# Minibinder variants against a Chloroflexota DnaJ homologue subfamily C member 28 conserved domain-containing protein

Target sequence: MPNIEELLRKAMEEGKFDNLPGKGKPLRLDKNNPYADSDWDLAYHIIKESGYTLPWIETLHEIENNLDSARQELLLAWKWRQTCISNDFSKINVNAEWDGALEVFEDKLIDLNQRIRDYNLEVPNDHFQRPILNFEQEVEKVKTIAE

Starting minibinder, 94 residues: SLSVPERFAQNVEIAVDYAALSVRQAREKAEKKIKAGEDGEEVKEEVEAFVKEKLEQLRQMLEKAYRDALEELEREGGKPIALEGFPELLALLQ

The site is a mostly helical stretch of the target, from E73 to E97. Binder helix 1 lies along target E73, L76, A77, K79, W80 and T83. Binder helix 2 meets target W80, N87 and E97, along with the loop residues F89 and I92.

All structures here are computed, and every effect on binding is a call made from the modelled interface, with nothing measured. Each candidate is compared with the parent sequence, meaning the best design up to that point.

## Helix 1 and nearby helix 2 positions

Candidate 1 carries L21->H. In the parent sequence, binder L21 on helix 1 rests against target E73 and L76. In the prediction, the mutation seems to hurt binding, and it is dropped. The complex is too uncertain to assign contacts to H21, but a polar imidazole ring is plausibly a poorer partner than leucine for target L76.

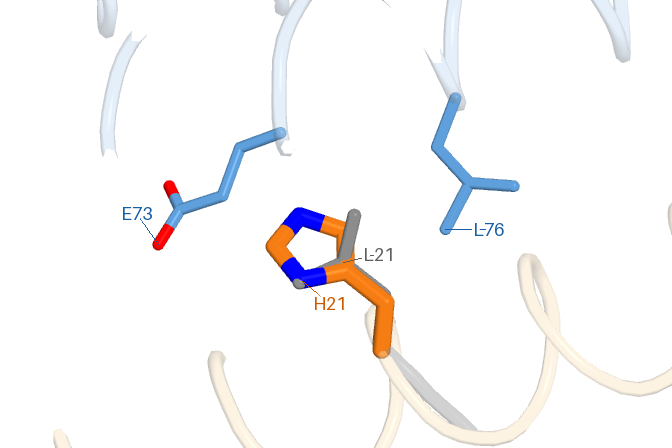
Binder L21->H beside target E73 and L76, with the old side chain in gray, the new one in orange and target residues in blue. Only one of the repeated predictions is pictured each time, with dashes for its possible hydrogen bonds; the text counts only contacts that most of the models share.

Candidate 2 makes N11->T/I14->S on helix 1. Binder N11 touches target T83 and hydrogen-bonds to N87, while binder I14 lies against target K79 and W80. Our calculations indicate that the pair disfavors complex formation, so the parent sequence stands. No reliable pose emerges. The shorter side chains may give up both the hydrogen bond and hydrophobic cover, though their effects cannot be separated.

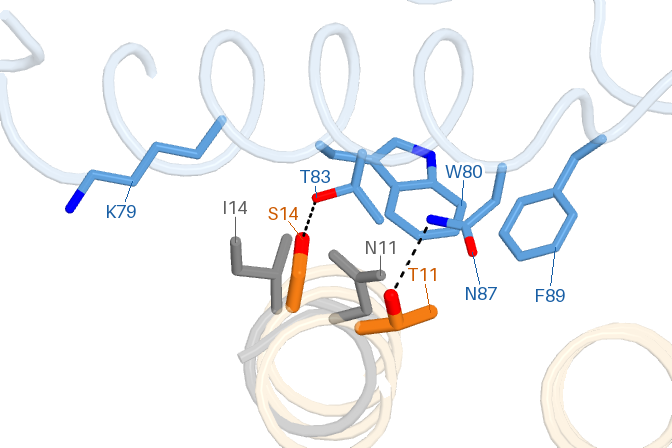
Binder N11->T/I14->S with target K79, W80, T83, N87 and F89.

Candidate 3 is E13->W/Y18->V, also on helix 1. Binder E13 has no lasting contact with the target, whereas Y18 nestles among target L76, A77 and W80 and hydrogen-bonds to E97. If you make these mutations, predicted binding goes down sharply, and neither is kept. The new contacts are unresolved. Valine lacks tyrosine's ring and hydroxyl, which is a likely cause, but the added tryptophan may contribute.

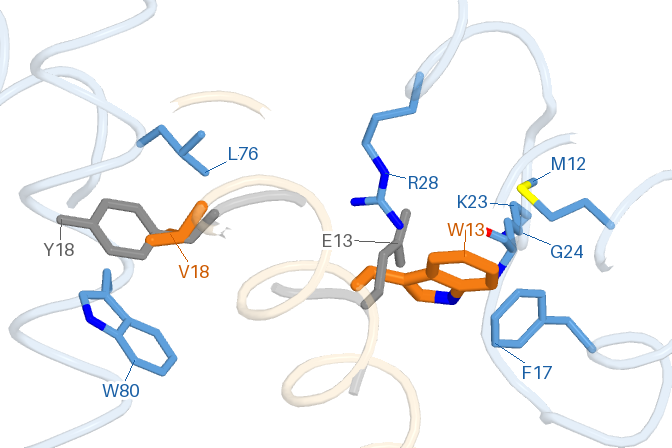
Binder E13->W/Y18->V with target residues including M12, F17, L76 and W80.

Candidate 4 places A65->N on helix 2, where the alanine only grazes target N87. Evaluated computationally, the mutation neither helps nor hurts binding, and it is not carried forward. The pose shifts, yet N65 remains just as marginal to target N87, suggesting that an amide finds little to engage at this edge.

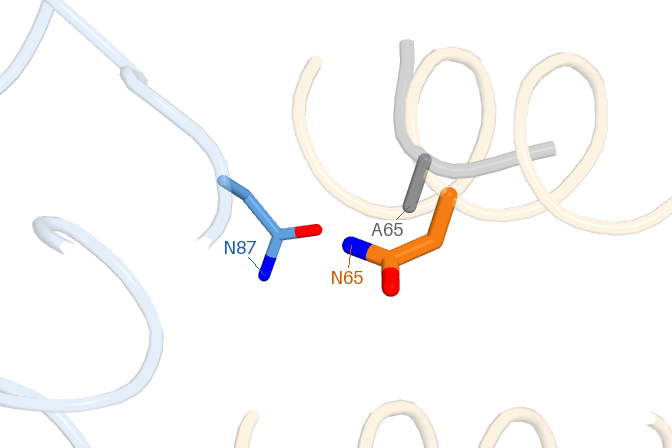
Binder A65->N near target N87.

Candidate 5 spans both helices with Y18->L/Q60->N. Binder Y18 contacts target L76, A77, W80 and E97, and binder Q60 leans on target F89. After these mutations, the binder is predicted to bind more loosely, and both are set aside. It cannot be placed with confidence. Both replacements are smaller, so either could leave a gap.

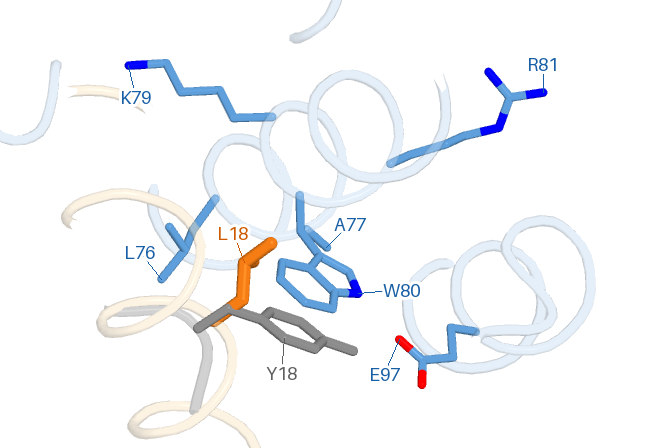
Binder Y18->L, laid onto the parent's pose, with target L76, A77, K79, W80, R81 and E97.

Candidate 6 is E6->V/Y18->I on helix 1. Binder E6 makes no consistent target contact, while Y18 again gives up its place by target L76, A77, W80 and E97. The binder is expected to show a large loss in affinity relative to the parent sequence, which stays. There is no dependable pose to inspect. Like valine, isoleucine is β-branched and can supply neither aromatic packing nor a side-chain hydrogen bond, although E6->V may share the blame.

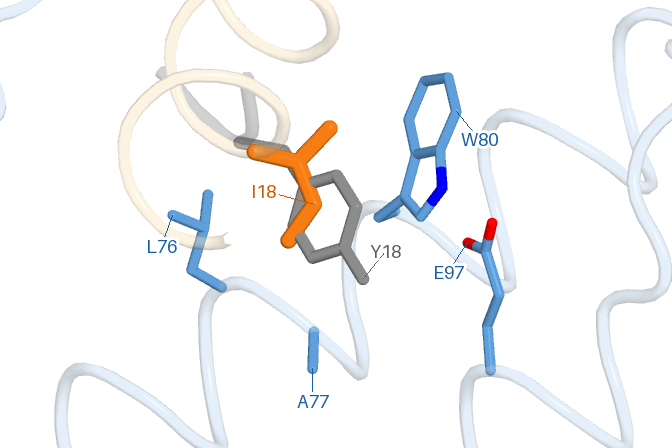
Binder Y18->I with target L76, A77, W80 and E97.

Candidate 7 carries L21->K, replacing the leucine that sits on target E73 and L76. As modelled, it seems to hurt binding, and leucine is retained. Lysine could in principle pair with target E73, but the prediction is too unsettled to show such a bridge. Together with the histidine result, this suggests that position 21 prefers a nonpolar side chain.

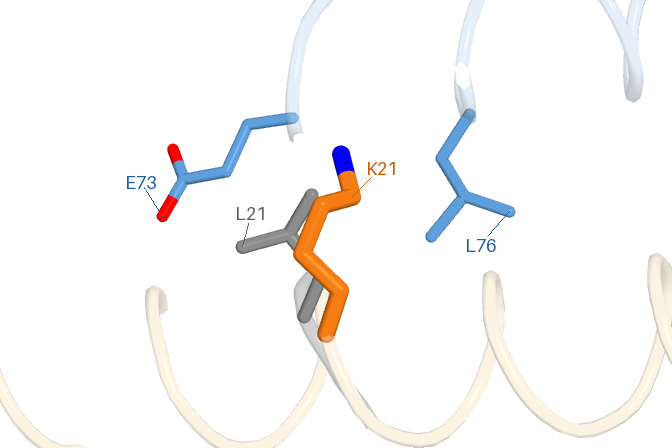
Binder L21->K with target E73 and L76.

Candidate 8 makes Y18->L alone, exchanging the tyrosine that covers target L76, A77 and W80 and bonds to E97. Our calculations indicate that it disfavors complex formation, so Y18 stays. Although leucine's contacts remain uncertain, this single mutation shows that hydrophobicity alone is not enough here. The ring, the hydroxyl or both probably matter, and the loss in candidate 5 need not involve Q60->N.

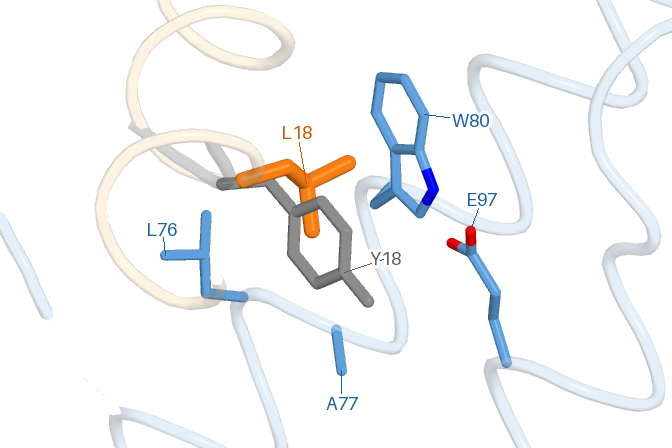
Binder Y18->L, laid onto the parent's pose, with target L76, A77, W80 and E97.

## Helix 2 and the target's W80 to I92 region

Candidate 9 carries M61->F on helix 2, where the methionine lies among target W80, N87 and F89. If you make this mutation, predicted binding goes up greatly, and the candidate becomes the parent sequence. F61 keeps those neighbors and also reaches target T83. A broad, rigid ring probably fills the space by the target's aromatic residues better than a flexible methionine. The pose shifts, bringing binder R24 near the like-charged target K108, but any repulsion appears to be outweighed.

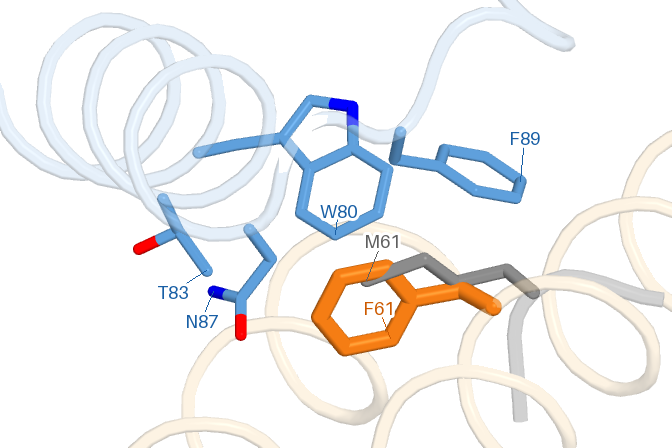
Binder M61->F with target W80, T83, N87 and F89.

Candidate 10 is K64->N, about a turn further along helix 2. Binder K64 hydrogen-bonds to the backbone of target N87 and lies across F89. On evaluation, the mutation hurts computed binding and is dropped. In the altered pose, N64 loses the hydrogen bond and only brushes target F89. Asparagine is probably too short to do either of lysine's jobs.

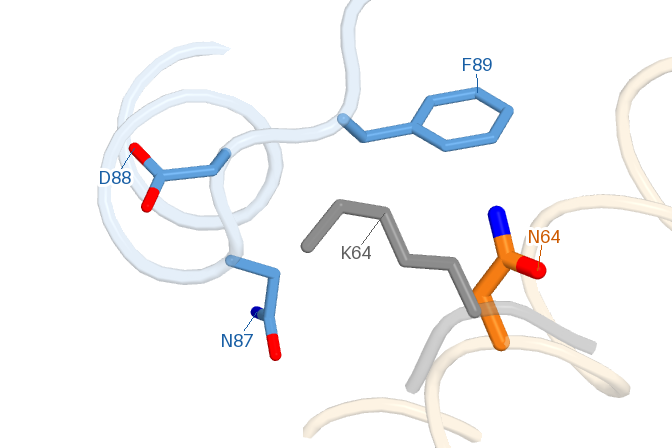
Binder K64->N with target N87, D88 and F89.

Candidate 11 combines Q57->I/F61->Q on helix 2. Binder Q57 touches target I92, and binder F61 contacts target W80, T83, N87 and F89. After these mutations, the modelled binder likely binds more loosely, and neither is kept. I57 reaches target F89 as well as I92. Q61 hydrogen-bonds to target W80 and touches W80 and F89, but no longer T83 or N87. Binder N11 also loses its bond to target N87, and binder A15 its contact with target W80. Removing the phenyl ring is a plausible cause, though the pair does not isolate it.

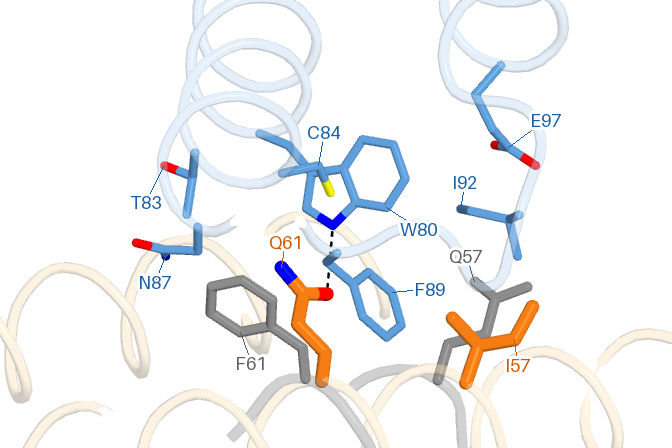
Binder Q57->I/F61->Q with target residues including W80, T83, N87, F89 and I92.

Candidate 12 reverses a charge with E76->K, at a binder helix 2 position that has no stable target contact. The binder is expected to show roughly the same affinity as the parent sequence, which is retained. The pose moves, but K76 finds no partner either, which probably explains why its charge matters little.

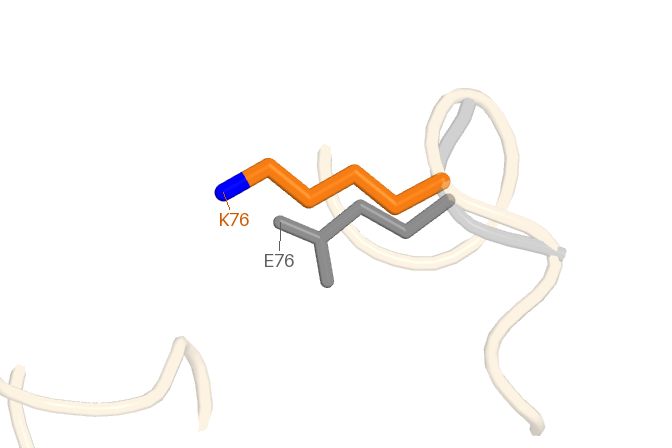
Binder E76->K, with the parent laid onto the new pose and no target residue close enough to draw.

Candidate 13, F61->Y, adds a hydroxyl to the ring that sits among target W80, T83, N87 and F89. In the prediction it seems to hurt binding severely, so F61 stays. Y61 keeps the same neighbors and hydrogen-bonds to target N87, while the pose shifts and binder N11 loses its own bond to N87. The hydroxyl may crowd the site or be costly to bury, but the contacts alone do not explain so large a loss.

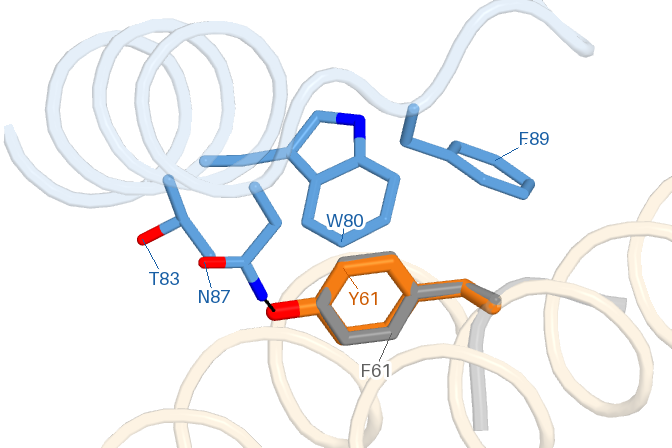
Binder F61->Y with target W80, T83, N87 and F89.

## The periphery of the interface

Candidate 14 makes A9->R/A20->S on helix 1. Binder A9 has no regular target contact, and A20 touches target M12. Our calculations indicate that the pair favors complex formation, and both mutations enter the parent sequence. The pose shifts, and neither R9 nor S20 holds a steady contact with the target. The contacts therefore leave the gain unexplained, and neither mutation can be credited alone.

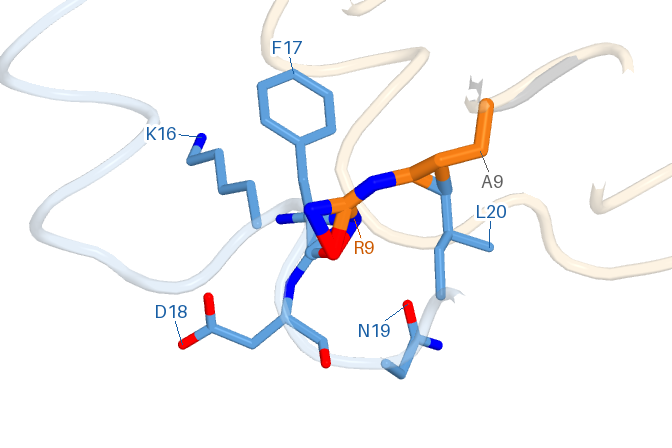
Binder A9->R, with the parent laid onto the new pose, and target K16, F17, D18, N19 and L20.

Candidate 15 carries A19->G/E84->H, in binder helix 1 and a loop respectively. Neither original residue consistently touches the target. If you make these mutations, predicted binding stays about level, and they are not adopted. Despite a change in pose, G19 and H84 also remain unengaged, which fits the neutral result.

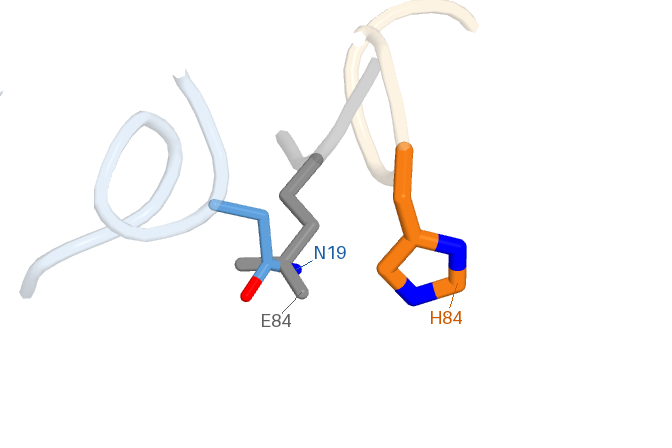
Binder E84->H with target N19.

Candidate 16 is Q10->E, at a helix 1 position without a persistent target partner. Evaluated in the model, it neither helps nor hurts binding, and the parent sequence is unchanged. E10 gains no steady contact, so the new negative charge probably faces solvent.

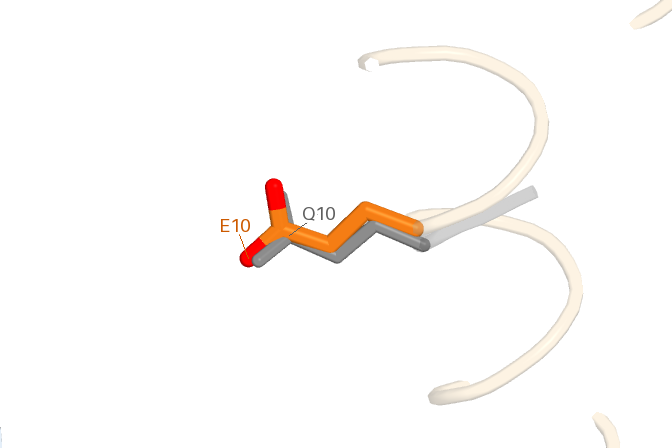
Binder Q10->E, with no target residue near enough to draw.

## Position 61 beside target W80 and F89

Candidate 17 carries F61->G, replacing the helix 2 residue that contacts target W80, T83, N87 and F89. After this mutation, the binder is predicted to bind far more loosely, and F61 is kept. G61 makes only glancing contact with target F89. As the pose shifts, binder A65 meets F89 and binder Q60 loses it. Glycine probably leaves the space unfilled and may also loosen the helix.

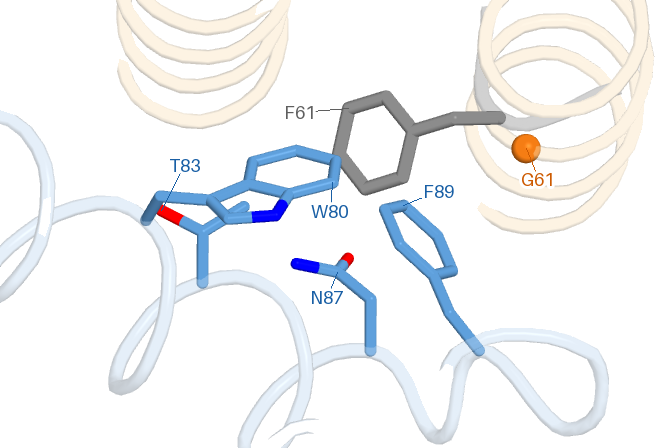
Binder F61->G with target W80, T83, N87 and F89.

## The whole interface

The best design overall is candidate 14, which carries A9->R/A20->S/M61->F relative to the start. It is predicted to bind far better than the starting design, and its interface is modelled with confidence.

Final sequence: SLSVPERFRQNVEIAVDYASLSVRQAREKAEKKIKAGEDGEEVKEEVEAFVKEKLEQLRQFLEKAYRDALEELEREGGKPIALEGFPELLALLQ

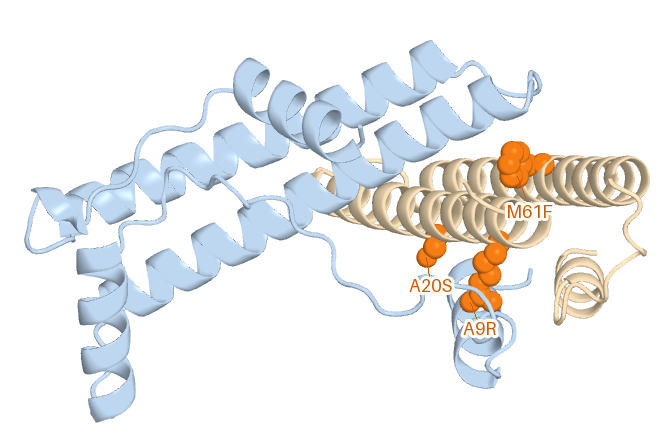
The final complex, with the target in pale blue, the binder in pale orange and the side chains from A9->R/A20->S/M61->F as orange spheres.

The predictions favor an aromatic residue from each binder helix around target W80. Position 18 suits tyrosine, whose ring also covers target L76 and A77 and which hydrogen-bonds to E97. Position 61 suits phenylalanine, a nonpolar ring that also meets target T83, N87 and F89. Beside these, the predictions favor leucine at 21 against target L76, and a long lysine at 64 that reaches the backbone of target N87.

Binder N11 with I14, and R9 with S20, are favored as pairs, with no evidence on their separate effects. The modelled salt bridges from binder R24 to target E73 and from binder K54 to target E97 are present in the final design, but no candidate tests them.

Charge changes at binder positions 10 and 76 appear tolerated. The predictions argue against aliphatic replacements at 18, histidine or lysine at 21, shortening 64 to asparagine, and shrinking 11 and 14 together. At 61, they disfavor both removing the ring and adding a hydroxyl to it.